# Computational notebook: a minibinder against thymidine kinase 2

The binder covers a broad surface of the target where exposed strand edges meet greasy helical faces. The target is the mitochondrial-like thymidine kinase 2, isoform X1, of Notothenia coriiceps, and the chain shown may be one domain of it. The binder is an 84-residue minibinder. No laboratory data enter here: the structures and the effects on binding are all computed predictions.

Target sequence: MHCACVSGNNSPYQQSAPVRMMERSIFSAKYIFVENLYRSGKMPEVDFAVLSEWFDWITTNIFIPVDLIVYLQTSPQTCHERLKQRSREEEKVIPLEYLESIHQLHEDWLIKKSSSPLPAPVLVIPADQNLQEMLHQYKENRDKILTASSL

Starting binder sequence: QRTIIFIELYDDGNVSVEHFPNGDYLFTISFAIEIDDDDVFFFVVVQYSGNLTEEEREEQRRLLRRVIRRQREEIERILRRRRQ

A model of the two together, with the target as the first chain:
Amino acid sequence: MHCACVSGNNSPYQQSAPVRMMERSIFSAKYIFVENLYRSGKMPEVDFAVLSEWFDWITTNIFIPVDLIVYLQTSPQTCHERLKQRSREEEKVIPLEYLESIHQLHEDWLIKKSSSPLPAPVLVIPADQNLQEMLHQYKENRDKILTASSL
Amino acid sequence: QRTIIFIELYDDGNVSVEHFPNGDYLFTISFAIEIDDDDVFFFVVVQYSGNLTEEEREEQRRLLRRVIRRQREEIERILRRRRQ
């Protein structure tokens, strides 16, 4: 038996300087991960409805400012190989088929811009390359990232 | 203040899906929503298993709905204080 746990408390998170960077958002949670669990038959319809009502309420009643989305675009194969190299535990094996399905959802949302609303412009940084090339790409796009505003 | 979201294909930080060899999976959402100087934490942890009975699945749904309701009530309380 298991259940969801939620804690709503004030946090010691500090206000950042002029730019606040976050690794993910409620939008990714809904548009990618919840959507995939539902489409794949792993999330019951009632649970999907409850989480969808929650998402709709939050985004309707709370202003969540997002000025830029930076999409670190990788292929499912590259992601799969990188995860295998990081994982030392068999119980954390991520199937390639899972990565393929969420990759398509990322592409539909962030590249084709056809599946779900975008709260901000998207800057795409190709990330199949080795670490040095990825750092170079980040440095080349640094000004766009630091000075970006909504279009 | 500018807010920039970084998105990559797989990430085990605030949003994750962990797969287990037996076919079970654990879905976790955690994030903070900043409302003025307060952070409101929200996270959902759900484990799906093929071995749950229908009664166990119904209990899980009831608990999920109660958790979501509590979160909404807490946010509504925070929003009311700020309007005063």

In the starting model, the binder's first strand (R2 to I7) pairs through its backbone with two stretches of the target, P18 to M22 and D67 to L72. The loop after it places L9 and Y10 among target helices, near C79, L99 and H103. The third and fourth binder strands and the first helix cover other greasy patches, including the target's W54 and W57. Every substitution below is in the binder, and each design is compared with the best design so far.

1. This design carries Y to S at position 10, H to K at position 19, E to P at position 34 and Q to P at position 47. Predicted affinity decreases, so the starting design remains the best design so far. In the loop, Y10 sits against the target's L83, I94, Y98 and L99, whereas S10 makes only light contacts. K19 loses H19's contacts with P95 and Y98, and P34 gives up E34's salt bridge with R20 for contacts with M22 and I64. The pose also moves. Serine is probably too small to fill the tyrosine's place, but the four effects cannot be separated.

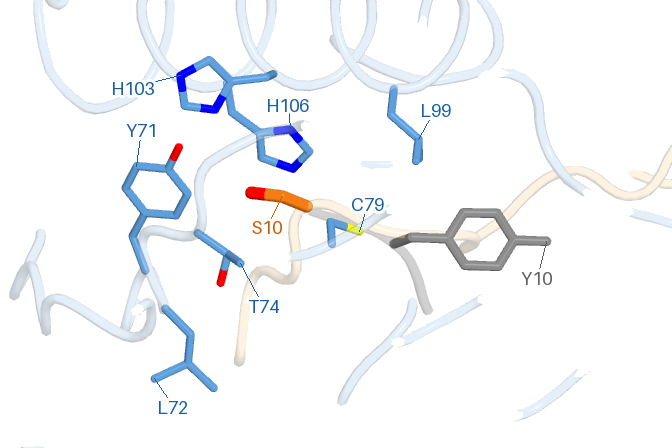
Y to S at position 10, with the old side chain in gray, the new one in orange and target residues including L99 and H103 in blue. Here and below, any dashes link polar atoms that lie close in one sampled model; the text counts only contacts that most of the models share.

2. The next substitutions are I to F at position 7, N to Q at position 14, F to W at position 27 and I to Y at position 68. Together they are expected to hurt binding badly; the starting design is kept. I7, on the first strand, touches the target's I69, W109 and L110, F27 lies on F33, V34 and L37, and I68 on the helix meets W54. The new complex is not modelled with confidence, so its contacts cannot be read. Three larger side chains in filled, greasy places may crowd the interface.

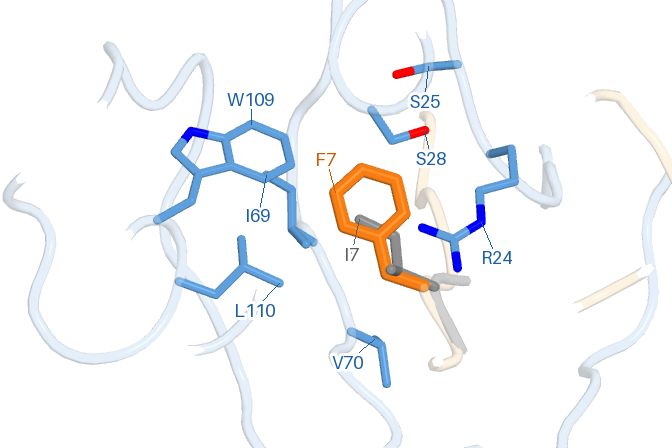
I to F at position 7, near target residues I69, W109 and L110.

3. Here the helix changes: E to Q at position 56, L to I at position 64, R to I at position 65 and R to A at position 72. Predicted affinity decreases, and the starting design stays in place. L64 packs against the target's V50 and L51, and I64 loses both. I65 still meets V50, and A72 still meets W57, while position 56 has no steady contact either way. The lost contacts at position 64 may contribute, as may the two missing positive charges.

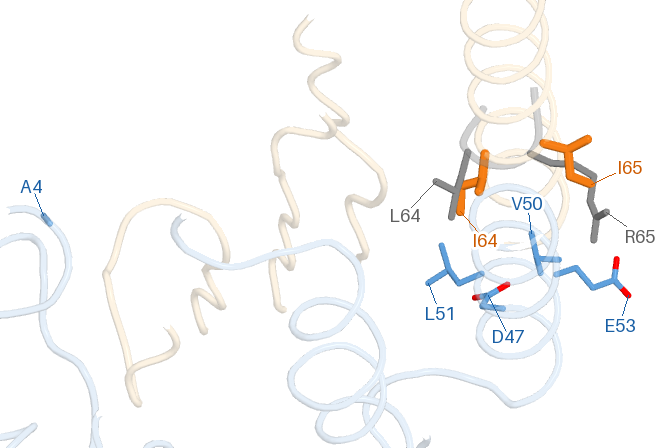
L to I at position 64 and R to I at position 65, beside target residues V50 and L51.

4. Q to N at position 1, E to I at position 8, Q to S at position 47 and Q to T at position 60 are combined. The design is expected to hurt binding, and the starting design is retained. Q1 lies on the target's R20 and E8 on L72, while the other two positions do little at the interface. The new pose is too uncertain to show what replaces these contacts, so the cause stays open.

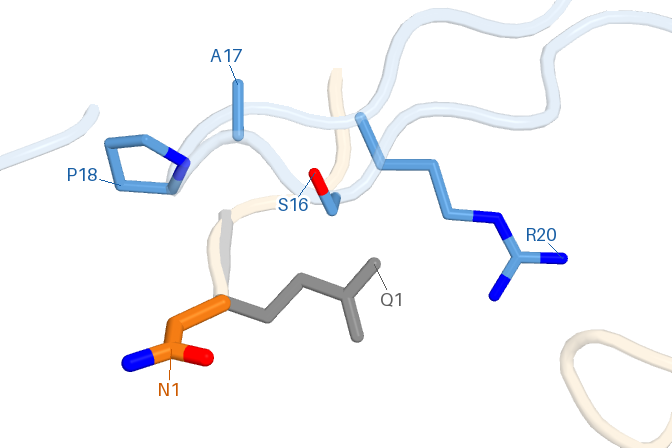
Q to N at position 1, near target residues P18 and R20.

5. This design has Q to R at position 1, D to W at position 12, N to W at position 14 and V to M at position 17. Predicted affinity decreases; the best design so far is unchanged. W14 reaches more of the target than N14 did, touching E23, R24, S25, A29 and F33. Elsewhere R1 loses Q1's contact with R20, M17 loses V17's contact with Y98, and the binder's D11 loses its salt bridge with R24. An arginine facing R20 puts like charges together, a plausible cost.

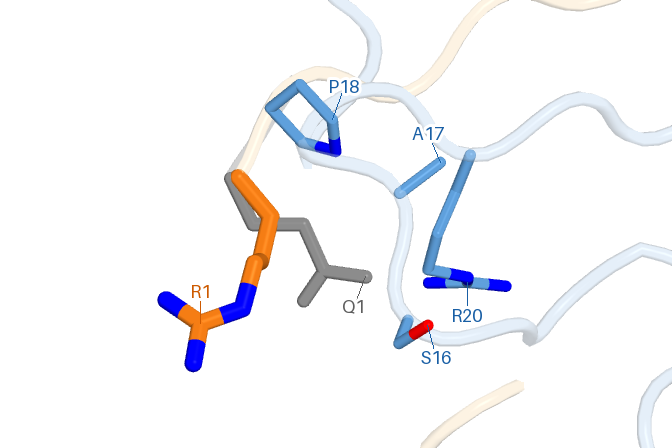
Q to R at position 1, near target residues P18 and R20.

6. I to M at position 4, Y to F at position 10, F to W at position 43 and Q to I at position 71 go in together. Predicted affinity decreases sharply, leaving the starting design in the lead. I4 is a strand residue against the target's V19, L68 and I145, Y10 rests on L83, I94, Y98 and L99, and F43 touches C5. No new contacts can be trusted in this model, and nothing in the old ones singles out a culprit.

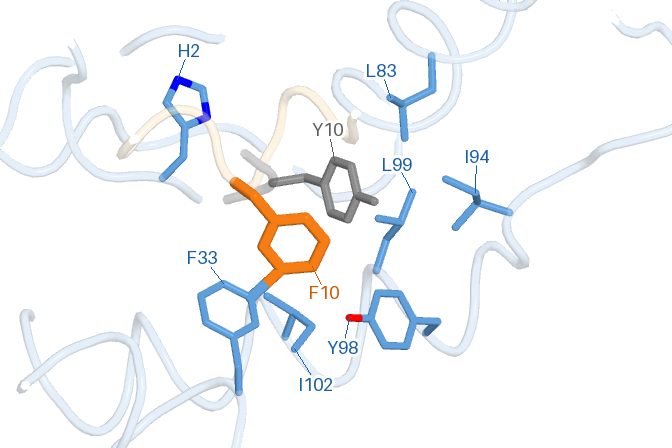
Y to F at position 10, near target residues L83, Y98 and L99.

7. The substitutions are F to D at position 6, L to F at position 9, D to L at position 39 and V to I at position 44. They are expected to hurt, and the starting design is kept. F6 packs on the target's M21 and V70; D6 instead lies lightly by E23 and R24 as the pose shifts. F9 loses L9's contacts with C79, I102, H103 and H106, although I44 gains W54. A charged aspartate is a poor substitute for phenylalanine on a greasy surface, which may explain part of the loss.

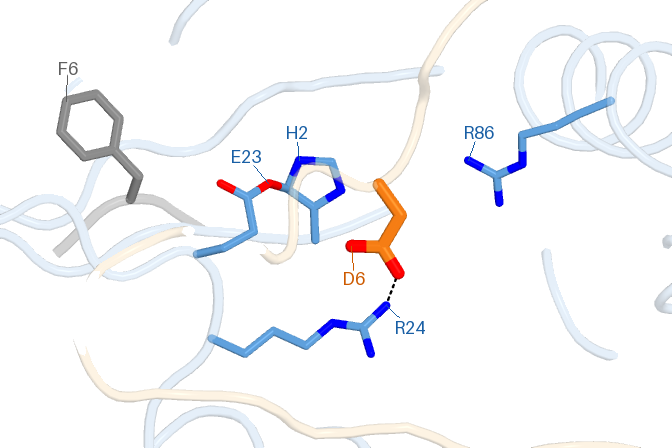
F to D at position 6, with the old binder laid onto the new pose and target residues E23 and R24 drawn.

8. N to D at position 14, F to Y at position 20, I to F at position 29 and F to V at position 43 form this design. Predicted affinity is about the same, so the starting design is not replaced. D14 keeps N14's contact with the target's R24, and position 20 has no steady contact before or after. F29 trades A29 for a light touch on V34, and V43 drops F43's contact with C5. These changes appear tolerable as a set.

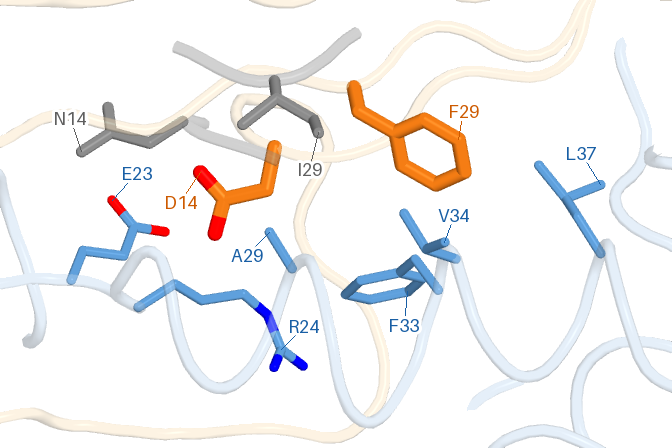
N to D at position 14 and I to F at position 29, near target residues R24, A29 and V34.

9. The design combines Y to E at position 10, F to Y at position 31, A to S at position 32 and E to L at position 34. Predicted affinity increases, and this becomes the best design so far. E10 leaves the tyrosine's greasy neighbors for the target's C79 and R82 and a salt bridge with R86. Y31 keeps I26 and adds a hydrogen bond to W54. S32 bonds to the backbone of E23, and L34 packs on R20 and P65 in place of E34's salt bridge with R20. The pose shifts as well. The new polar bonds may help, but no single substitution can be credited.

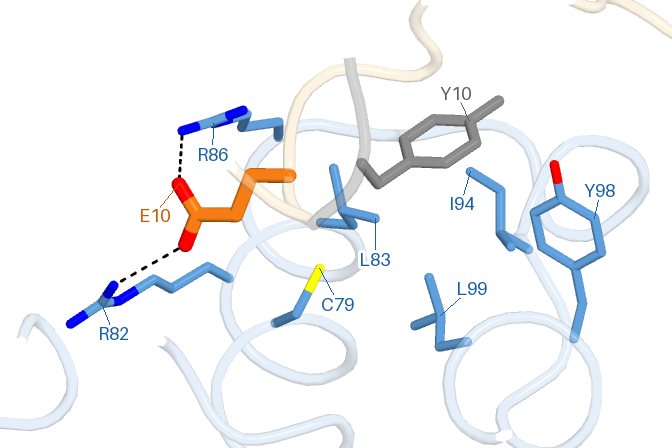
Y to E at position 10, near target residues C79, R82 and R86.

10. From that design come F to I at position 6, L to Q at position 34, Y to H at position 48 and R to M at position 72. Together they are expected to hurt binding badly, so design 9 stays the best. I6 still packs on the target's M21, and H48 keeps its hydrogen bond to D47. Q34 bonds to R20 but loses L34's packing on R20 and P65, and M72 keeps W57 but loses W54. Exchanging greasy leucine for polar glutamine is one possible cost.

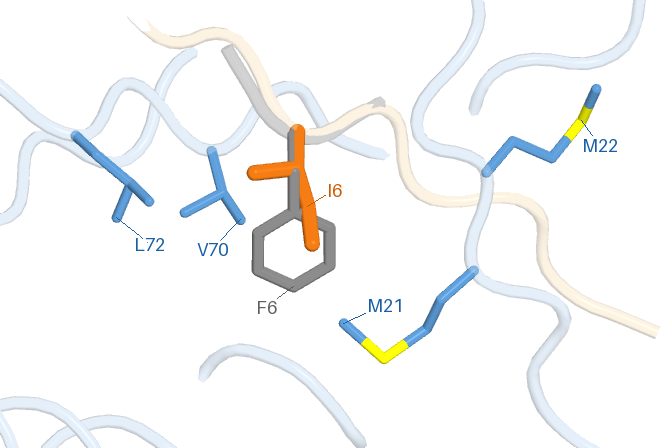
F to I at position 6, near target residues M21, V70 and L72.

11. T to E at position 3, I to W at position 5, F to I at position 6 and Y to D at position 25 are tried together. Predicted affinity decreases sharply, and design 9 is retained. T3 pairs with the target's D67 and touches V66, I5 is surrounded by M22, S25, F27 and V66, and Y25 bonds to the backbone of K42. The replacement pose is unclear. A glutamate beside D67 would set two negative charges close together, a likely problem.

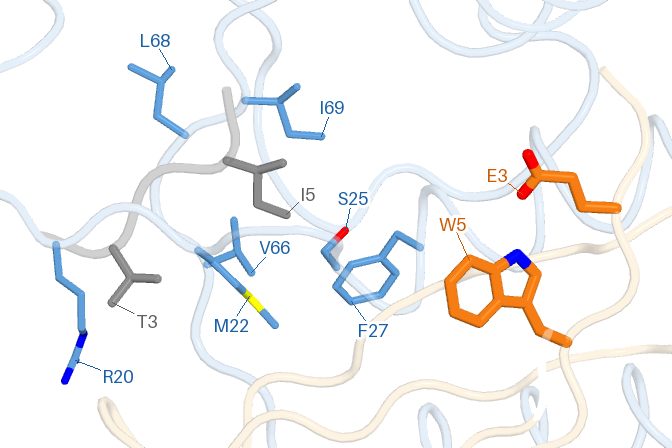
T to E at position 3 and I to W at position 5, laid onto the earlier design's pose near target residues V66 and L68.

12. This design introduces I to A at position 7, N to A at position 14, F to I at position 27 and V to F at position 44. Predicted affinity increases, making it the best design so far. A7 keeps its backbone pairing with the target's V70 and L72 while giving up I69, W109 and L110. A14 loses hydrogen bonds to the backbone of R24 and S25 but still meets A29 and F33, and I27 keeps L37 and K42. F44 gains L51 and W54; its large aromatic ring may help there, though the gain belongs to the group.

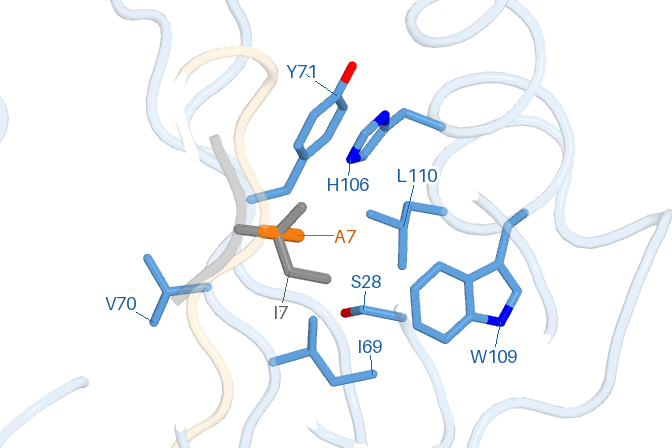
I to A at position 7, near target residues Y71, W109 and L110.

13. I to F at position 29, Y to L at position 31, V to R at position 46 and E to D at position 74 are made on design 12. The set is expected to hurt binding severely, and design 12 is kept. L31 still packs on the target's I26 and W54 but lacks Y31's hydrogen bond to W54. F29 exchanges L37 for L51, R46 swaps contact with M1 for a salt bridge with D47, and D74 only grazes C5. Leucine's side chain cannot hydrogen bond, which may matter at position 31.

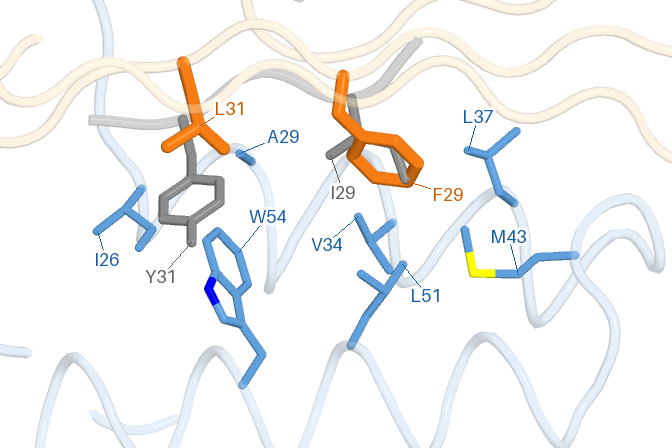
I to F at position 29 and Y to L at position 31, near target residues I26, V34 and W54.

14. The changes are G to A at position 13, F to T at position 42, V to A at position 46 and R to M at position 72. Predicted affinity decreases sharply; design 12 remains the best. F42 packs on the target's C5, V46 on M1, and R72 on W54 and W57. The altered complex is poorly defined, so what follows is tentative: threonine and alanine offer less greasy surface than the residues they replace.

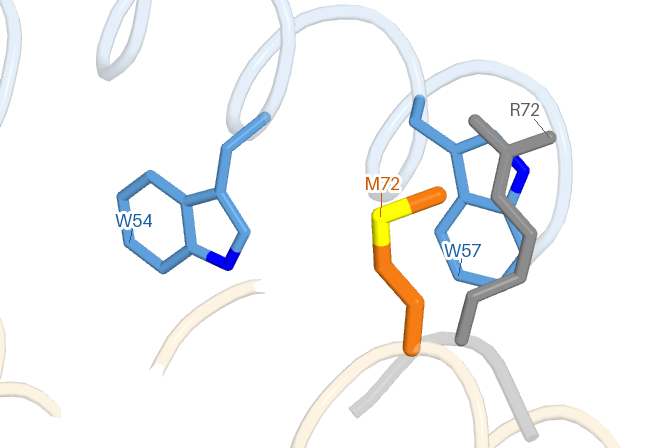
R to M at position 72, near target residues W54 and W57.

15. Next are I to F at position 5, A to L at position 7, V to Y at position 40 and V to F at position 67. Predicted affinity decreases, and design 12 is carried forward. L7 regains the target's W109 and L110, and F67 adds M1 to C3, so extra contact does not bring a better prediction. F5 loses M22, F27 and V66 while gaining S28 and I69. The binder's D11 also moves near the target's E23, where like charges may repel.

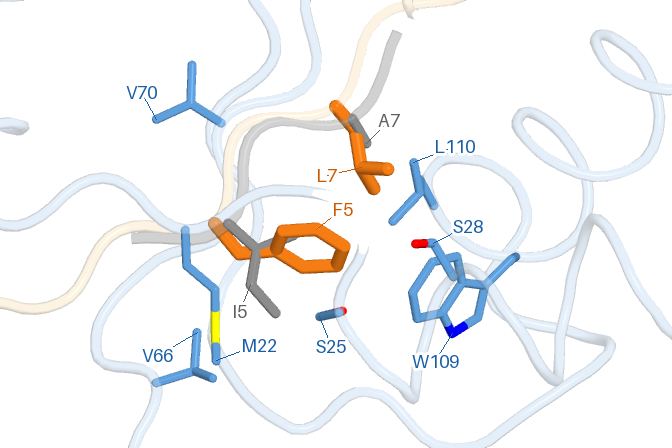
I to F at position 5 and A to L at position 7, near target residues V66, W109 and L110.

16. F to Y at position 6, D to G at position 11, F to L at position 41 and I to M at position 68 make up this design. It is expected to hurt, so design 12 holds its place. Y6 retains the target's M21, V70 and L72, and M68 adds L51 to W54. L41 keeps its backbone pairing with V6 but loses R24, and the unchanged E10 exchanges C79 for L83. The contacts largely survive and do not explain the decrease.

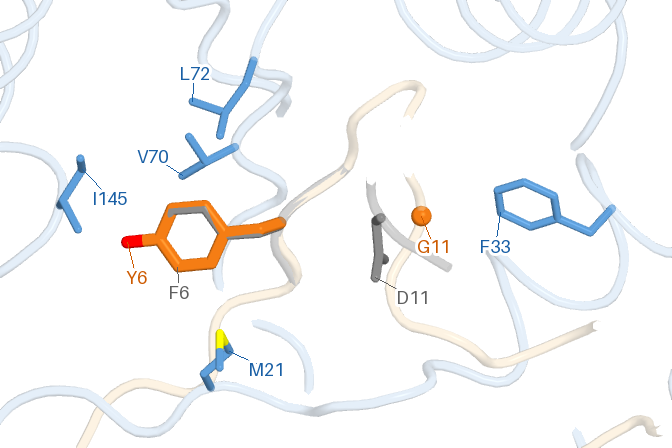
F to Y at position 6 and D to G at position 11, near target residues M21, F33 and V70.

17. T to V at position 3, E to Y at position 10, D to E at position 38 and F to P at position 41 are joined. Predicted affinity shows no clear change, and design 12 stays the best. V3 keeps its pairing with the target's D67 and adds P65. Y10 gives up the salt bridge with R86 and returns to L83, I94 and L99. P41 loses the backbone pairing with V6 and the contact with R24. The set as a whole seems able to absorb these exchanges.

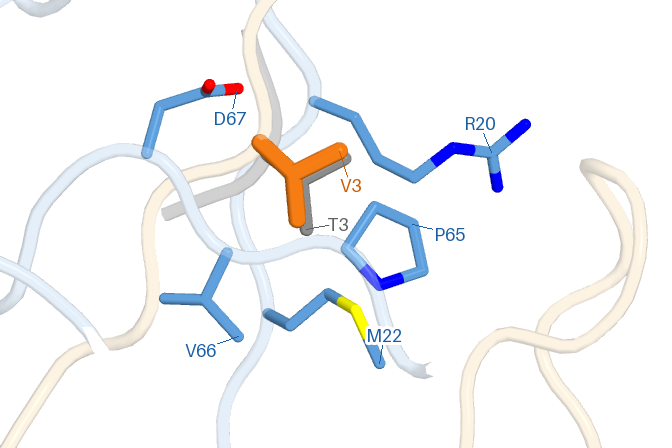
T to V at position 3, near target residues P65, V66 and D67.

18. The substitutions are G to T at position 13, D to M at position 39, V to Q at position 45 and I to W at position 75. Predicted affinity decreases sharply, and design 12 is not displaced. D39 forms a salt bridge with the target's R20, V45 pairs with H2, and I75 packs on W54 and I62. The new pose is not reliable enough to compare. Methionine has no charge to answer R20, so losing that salt bridge is a likely part of the cost.

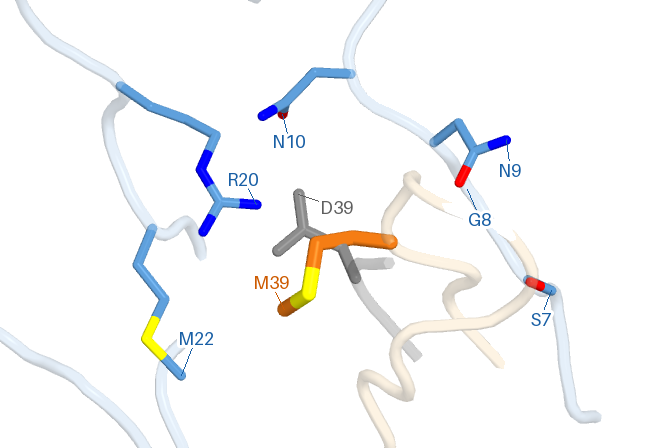
D to M at position 39, laid onto the earlier design's pose near target residues G8 and R20.

Design 12 is the overall best, with a predicted affinity far above that of the starting design.

Final binder sequence: QRTIIFAELEDDGAVSVEHFPNGDYLITISYSILIDDDDVFFFFVVQYSGNLTEEEREEQRRLLRRVIRRQREEIERILRRRRQ

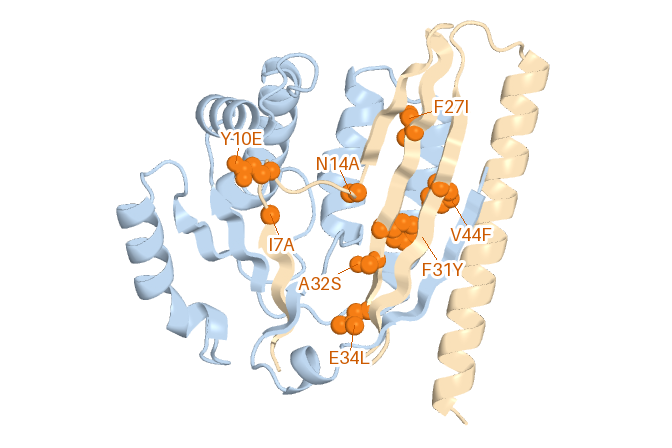
The whole final complex, with the target in pale blue, the binder in pale orange and the side chains that differ from the start as orange spheres.

What this target wants, as far as the predictions favor anything, is a well-paired first strand with fitted side chains. Position 6 is best left as phenylalanine on the target's M21, V70 and L72: aspartate, isoleucine and tyrosine all appear only in weaker designs. Position 5 favors isoleucine over larger aromatics, and position 7 favors alanine over phenylalanine or leucine. Position 3 accepts threonine or valine, but glutamate near D67 looks risky.

In the loop, position 10 can be glutamate facing R86 or tyrosine among greasy residues; serine and phenylalanine occur only in weaker sets. L9 is worth keeping in its pocket by C79 and H103. On the third and fourth strands, the predictions favor tyrosine at position 31 by W54, leucine at position 34 by R20 and P65, aspartate at position 39 for R20, and phenylalanine at position 44 by L51 and W54. On the helix, leucine at position 64, isoleucine at position 68 and arginine at position 72 suit the greasy patch around V50, W54 and W57.

The things to avoid are oversized side chains on the first strand, charge or polarity set against greasy patches, and the loss of D39's charge. Because substitutions were always made in groups, these remain leanings for each position rather than isolated effects.